User: Which surface of the target, a Bola-like protein from rosids, does this 65-residue minibinder cover?

Target: MASRAAIAMLSRAQRIKSNLQSALEASLLEIEDVSHQHASHAAVRASGSDGETHFNVKIVSTKFEGKSLVNRHRMVYDALADELQSGLHALSIVAKTPQEIAKK

Starting binder: QEYEAFNEEFFRELREFFLDFEASMREKAKAAGNVDPKELRRIILEHYRAMARSLFAEALEQAKQ

Model: Its two helices cover a helical face bearing target L69, V70, H73, R74 and Y77, the loop at H89, and the strand from A90 to V94. All structures and outcomes here are computed, not measured.

User: The first step edits the binder with E46->S, H47->T and S54->H. E46 and H47 hydrogen-bond to the target's H89 loop, and S54 to its I93 backbone. Could this give a tighter predicted hold?

Model: No, a far looser predicted hold. S46 has no steady partner, T47 rests on target Y77, and binder H54 only grazes the strand. Losing loop and strand bonds together probably explains it. The start remains the running best.

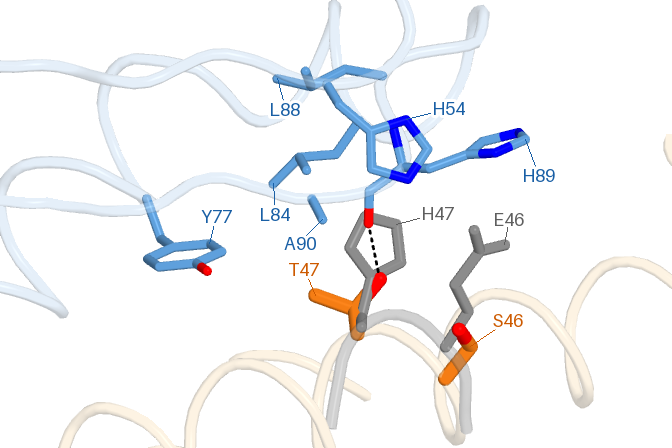
H47->T and E46->S near target Y77, L88 and H89, with old side chains gray, new ones orange and target residues blue. Dashes in these pictures mark polar contacts in a single prediction; the description keeps to bonds found in a majority of the models.

User: I only have budget for predicted improvements. Do E46->S, H47->G and M51->L qualify? The first two replace residues holding the target's loop; M51 lies against its Y77.

Model: They don't; predicted binding drops sharply. S46 bonds to target Y77 and H89, and L51 moves to target V70 and H73. Glycine cannot replace histidine's side-chain bonds, a likely cost.

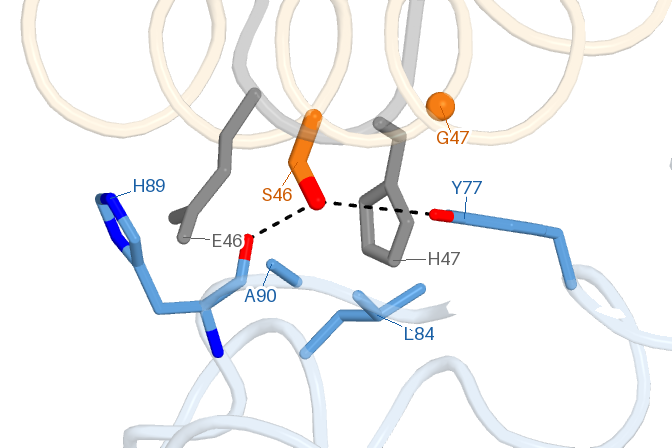
H47->G and E46->S near target Y77 and H89, with the old binder overlaid on the new pose.

User: Do L14->M, H47->Q and A52->R make a better or worse predicted binder? L14 grazes target V70, H47 bonds to the target's L88 and H89 backbone, and A52 has no steady contact.

Model: A better predicted binder, and the new running best. Q47 bonds to the backbone of target L84 and L88 and lies against L84 and H89, while binder M25 also reaches L84. M14 and R52 gain no contacts, so glutamine's flexible amide is the likeliest contributor, though it isn't tested alone.

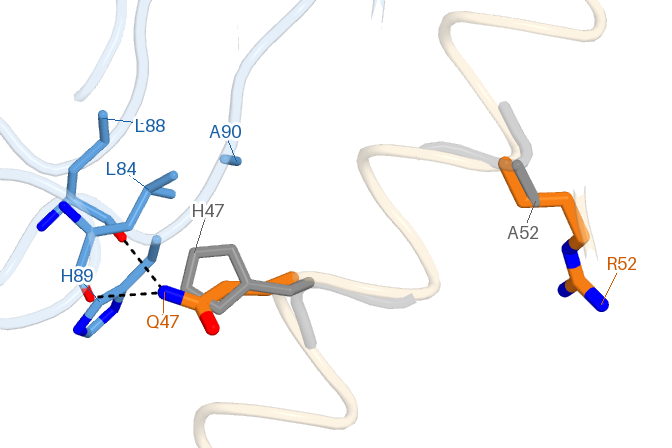
H47->Q and A52->R with target L84, L88 and H89.

User: Is it correct that adding E2->I, K28->R and E46->I outperforms the running best in predicted binding? E2 has no steady partner, K28 touches target Q85, and E46 bonds to target H54 and H89.

Model: Yes, it is predicted to outperform it, and all three edits carry forward. R28 keeps target Q85, adds A81 and forms a salt bridge with D82. I46 meets target A43, while I2 stays free. The new charge pair plausibly helps, but the credit can't be divided.

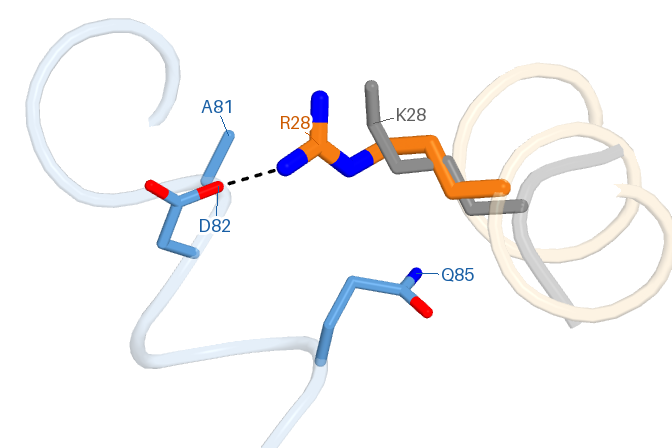
K28->R beside target A81, D82 and Q85.

User: If E16->D, I46->L and A50->P were the only differences from the running best, would predicted binding stay the same? E16 grazes target R74, I46 touches target A43, and A50 sits on target A90.

Model: No, it is predicted to decrease. D16 and P50 keep their neighbors, L46 shifts to target H89, and binder Q47 trades its backbone partner L84 for H89. Proline may distort the second helix, since it lacks a backbone hydrogen-bond donor.

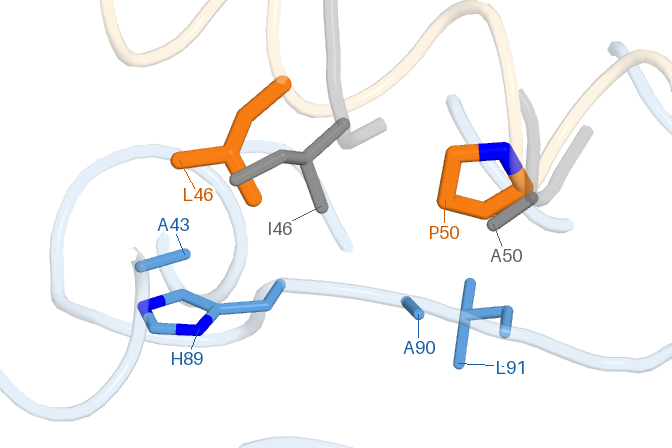
A50->P and I46->L near target A43, H89 and A90.

User: Could E13->D, M14->F and D20->E tighten the modelled hold? E13 bonds to target S68 and touches V70, which M14 grazes; D20 pairs with target R74.

Model: No, the modelled hold stays similar, so the running best stands. D13 loses the S68 bond, F14 still only grazes V70, and E20 keeps the salt bridge. Either acid seems able to reach that arginine.

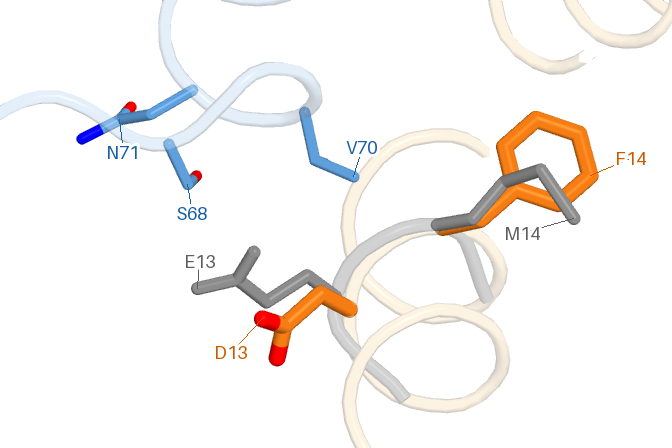
E13->D and M14->F beside target S68 and V70.

User: Do Q47->H, R49->E and E58->Q qualify for my budget? Q47 bonds to the target's L84 and L88 backbone, and R49 has no steady contact. E58 touches target L69, I93 and V94 and bonds to the A95 backbone.

Model: They don't; predicted binding is flat, and they are dropped. H47 bonds to the target's L88 and H89 backbone, E49 stays free, and Q58 keeps target L69 and V94. This suggests position 58 needs no negative charge.

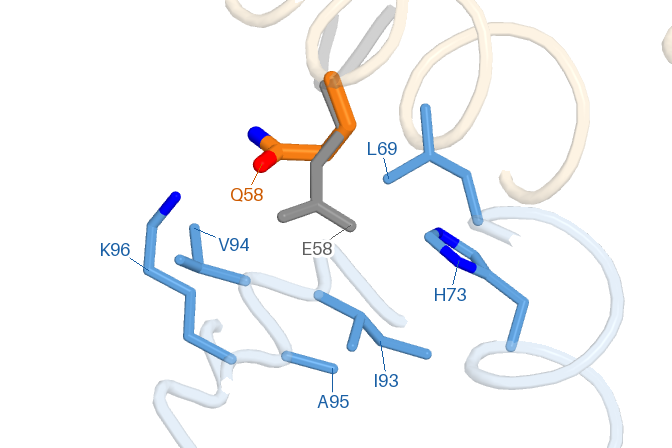
E58->Q near target L69, V94 and A95.

User: Would F10->Y, S24->D and L55->A give a better or worse predicted binder? F10 touches target V70, S24 grazes target Q85, and L55 sits against target V70 and H73.

Model: A much worse predicted binder. Y10 and D24 keep similar contacts, but A55 scarcely reaches target L69 and H73, and binder S54 loses its bond to H73. Alanine probably leaves a hollow where leucine fills the interface.

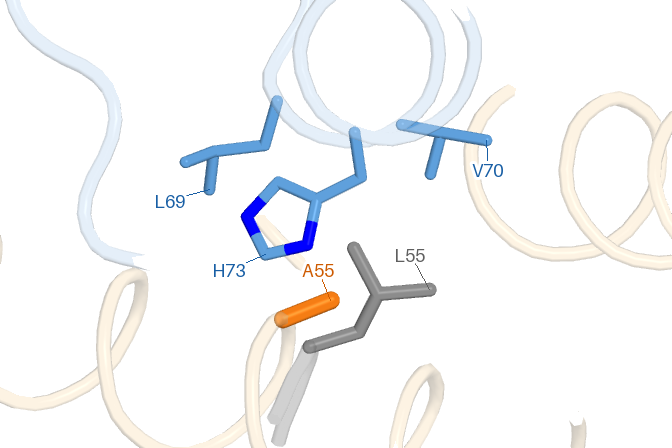
L55->A facing target L69, V70 and H73.

User: Is the F10->I, E13->N and I46->L variant expected to outperform the running best? F10 and E13 share target V70, E13 bonds to target S68, and I46 meets target A43.

Model: No, it is expected to underperform badly. I10 pulls back from V70, N13 loses the S68 bond, and L46 moves to target H89. Thinner cover over V70 may matter, since an earlier step loses the S68 bond without a net penalty.

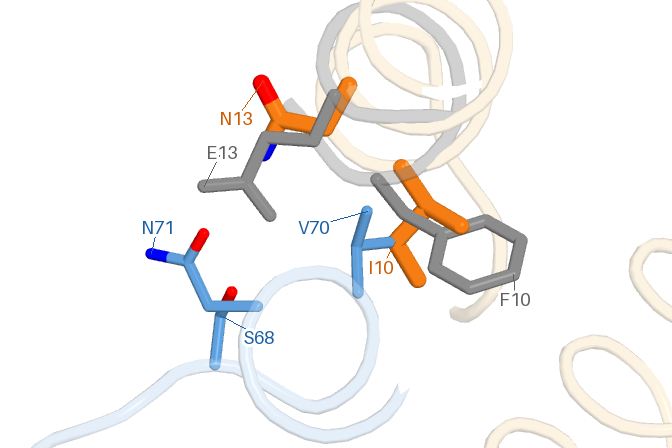
E13->N and F10->I beside target S68, V70 and N71.

User: With only F21->L, R42->Q and Q47->L changed, would predicted binding hold steady? F21 touches target Y77 and L84, R42 skims the target near A43, and Q47 bonds to its L84 and L88 backbone.

Model: No, predicted binding falls steeply. L21 hardly reaches Y77, Q42 has no steady partner, and L47 touches target Y77, L84 and H89 without hydrogen bonds. Binder F17 also loses target V70 and H73. Both aromatic bulk and polar anchoring are probably missed.

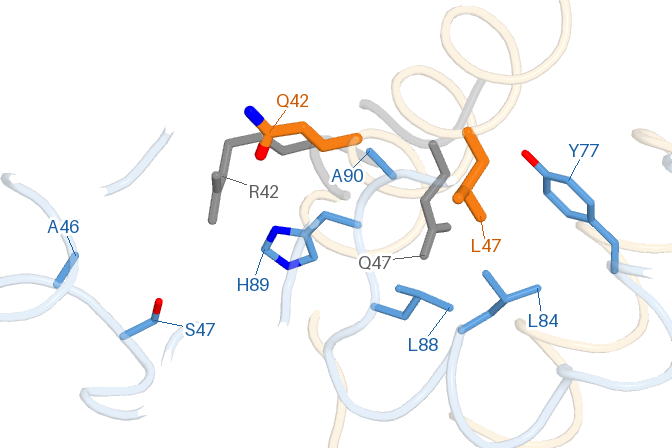
Q47->L and R42->Q with target Y77, L84, L88 and H89.

User: Could R28->E, Q47->M and M51->L give a tighter predicted hold? R28 pairs with target D82, Q47 bonds to the target backbone, and M51 touches target Y77.

Model: No, a far looser one is predicted. E28 keeps only target Q85, M47 keeps only target H89, and L51 touches target H73 and Y77. An acid cannot pair with D82, and methionine cannot replace the amide's bonds; both likely hurt.

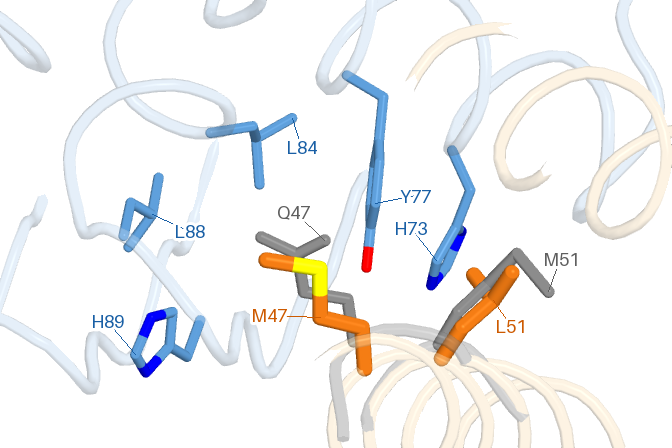
Q47->M and M51->L near target H73, Y77 and H89.

User: Do F17->M, A29->D and A50->L earn a place in my budget? F17 spans target V70, H73, R74 and Y77; A29 grazes target Q85; A50 rests on target A90.

Model: They don't; computed binding goes far down. M17 loses target Y77, as does binder F21. D29 still grazes Q85, and L50 adds target H89. The missing ring probably loosens the core, and leucine may crowd the loop.

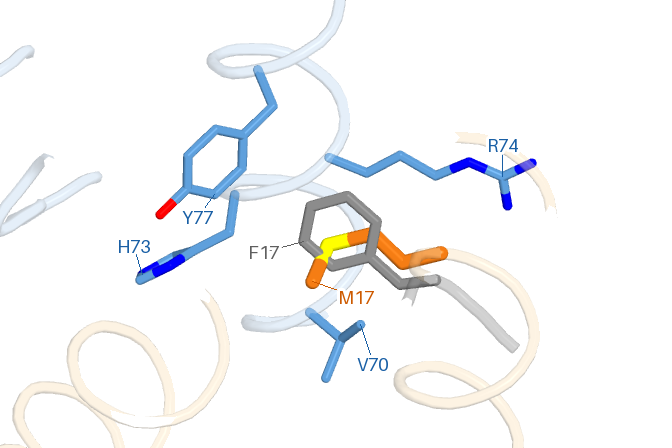
F17->M against target V70, H73, R74 and Y77.

User: Is the predicted binder better or worse with R28->L, A29->Q and E58->D? R28 holds target A81, D82 and Q85, A29 skims Q85, and E58 lies between target L69 and the strand.

Model: Far worse, by prediction. L28 keeps only Q85, which Q29 grazes. D58 bonds to target H73 and A95 but leaves I93 and V94. The lost salt bridge and the shorter reach at 58 are both plausible causes.

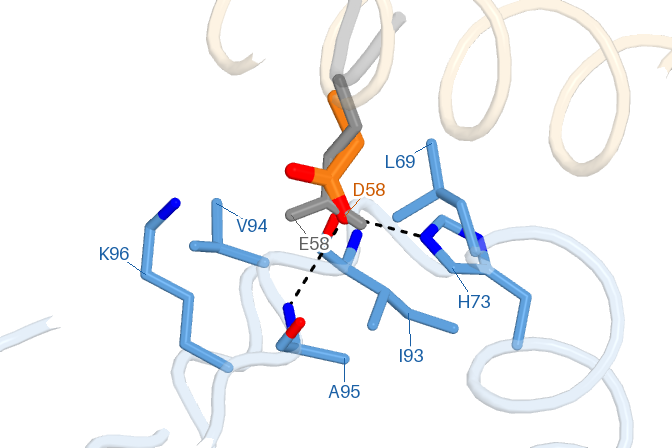
E58->D near target L69, H73, V94 and A95.

User: Is it correct that E13->T, S24->L and E58->Y beat the running best in predicted binding? E13 bonds to target S68, S24 grazes target Q85, and E58 contacts target L69 and the strand.

Model: No, they are predicted to fall far short. T13 loses S68, L24 has no steady contact, and Y58 keeps L69 but swaps the strand for target K96 and E100. The rigid ring may fit poorly beside the strand.

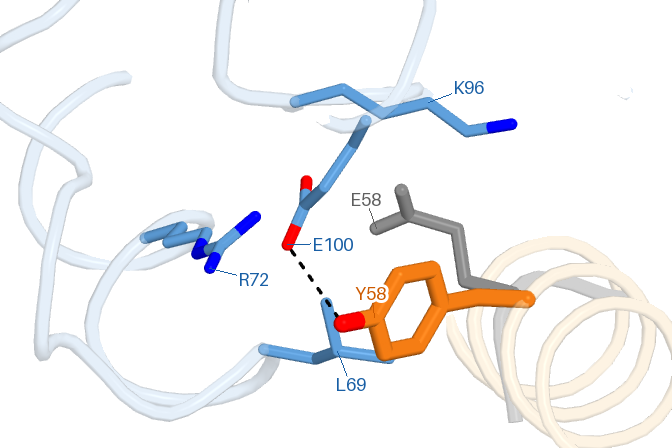
E58->Y near target L69, K96 and E100, with the old binder overlaid on the new pose.

User: Would predicted binding be unchanged by F17->I, M25->Y and R42->K? F17 spans the target's helical face, M25 touches its L84 and Q85, and R42 skims it near A43.

Model: No, a large decrease is predicted. I17 loses target H73 and Y77, neither Y25 nor K42 has a steady partner, and binder R28 loses its salt bridge. Like methionine, isoleucine seems unable to match the reach of the ring at 17.

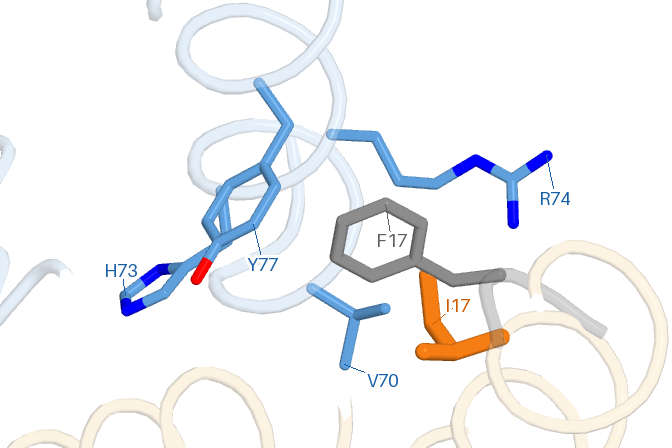
F17->I facing target V70, H73, R74 and Y77.

User: Could F10->I, I46->Y and Q62->V tighten the computed hold? F10 touches target V70, I46 meets target A43, and Q62 grazes target L69.

Model: No, the computed hold is much looser. I10 still touches V70, Y46 contacts target H54 and H89, and V62 comes free. Binder S54 loses its bond to target H73, but that also happens in a neutral step, so the contacts don't explain this drop.

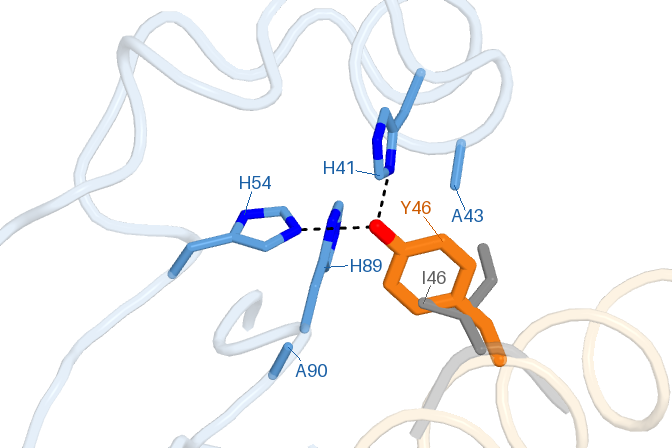
I46->Y among target A43, H54 and H89.

User: Do Y48->L, M51->I and E58->R qualify for my budget? Y48 has no steady contact, M51 touches target Y77, and E58 contacts target L69, I93, V94 and A95.

Model: They qualify; predicted binding goes up, making this the running best. L48 stays free, I51 keeps Y77, and R58 lies along L69 and V94 while bonding to the I93 backbone. Arginine's length and hydrogen-bond donors may suit the strand edge, though no variant isolates it.

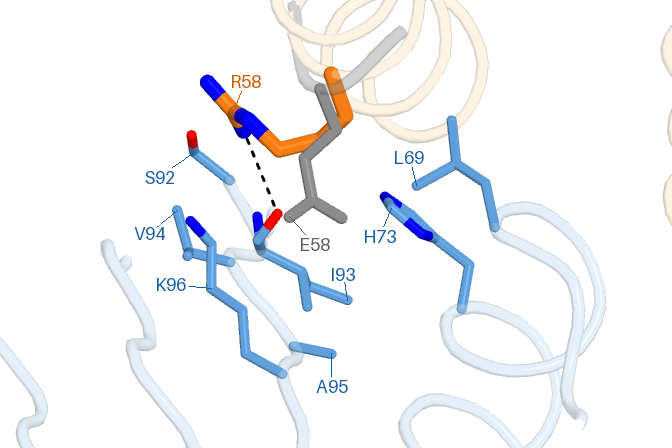
E58->R beside target L69, I93 and V94.

User: Which design is best overall?

Model: This one, predicted to bind far better than the start: QIYEAFNEEFFREMREFFLDFEASMRERAKAAGNVDPKELRRIILIQLRAIRRSLFARALEQAKQ

It carries E2->I, L14->M, K28->R, E46->I, H47->Q, Y48->L, M51->I, A52->R and E58->R.

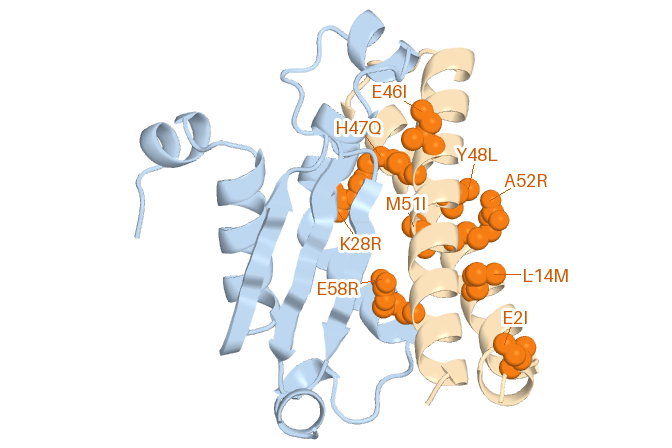
The final complex, with the target pale blue, the binder pale orange and side chains that differ from the start as orange spheres.

User: What does this target want from a binder?

Model: The predictions favor a hydrophobic core over target V70, H73, Y77 and L84: phenylalanines at binder 10, 17 and 21, supported by M25, I51 and L55. Around it they favor an acid at 20 for target R74, arginine at 28 for target D82, and glutamine or histidine at 47 for the loop backbone. Along the strand they favor small residues at 50 and 54 and a long, flexible polar one at 58.

Because edits come in groups, each warning is an inference. The predictions disfavor shrinking the core, stripping the hydrogen-bonding side chain from 47, removing the positive charge at 28, and placing proline or leucine at 50, or aspartate or tyrosine at 58.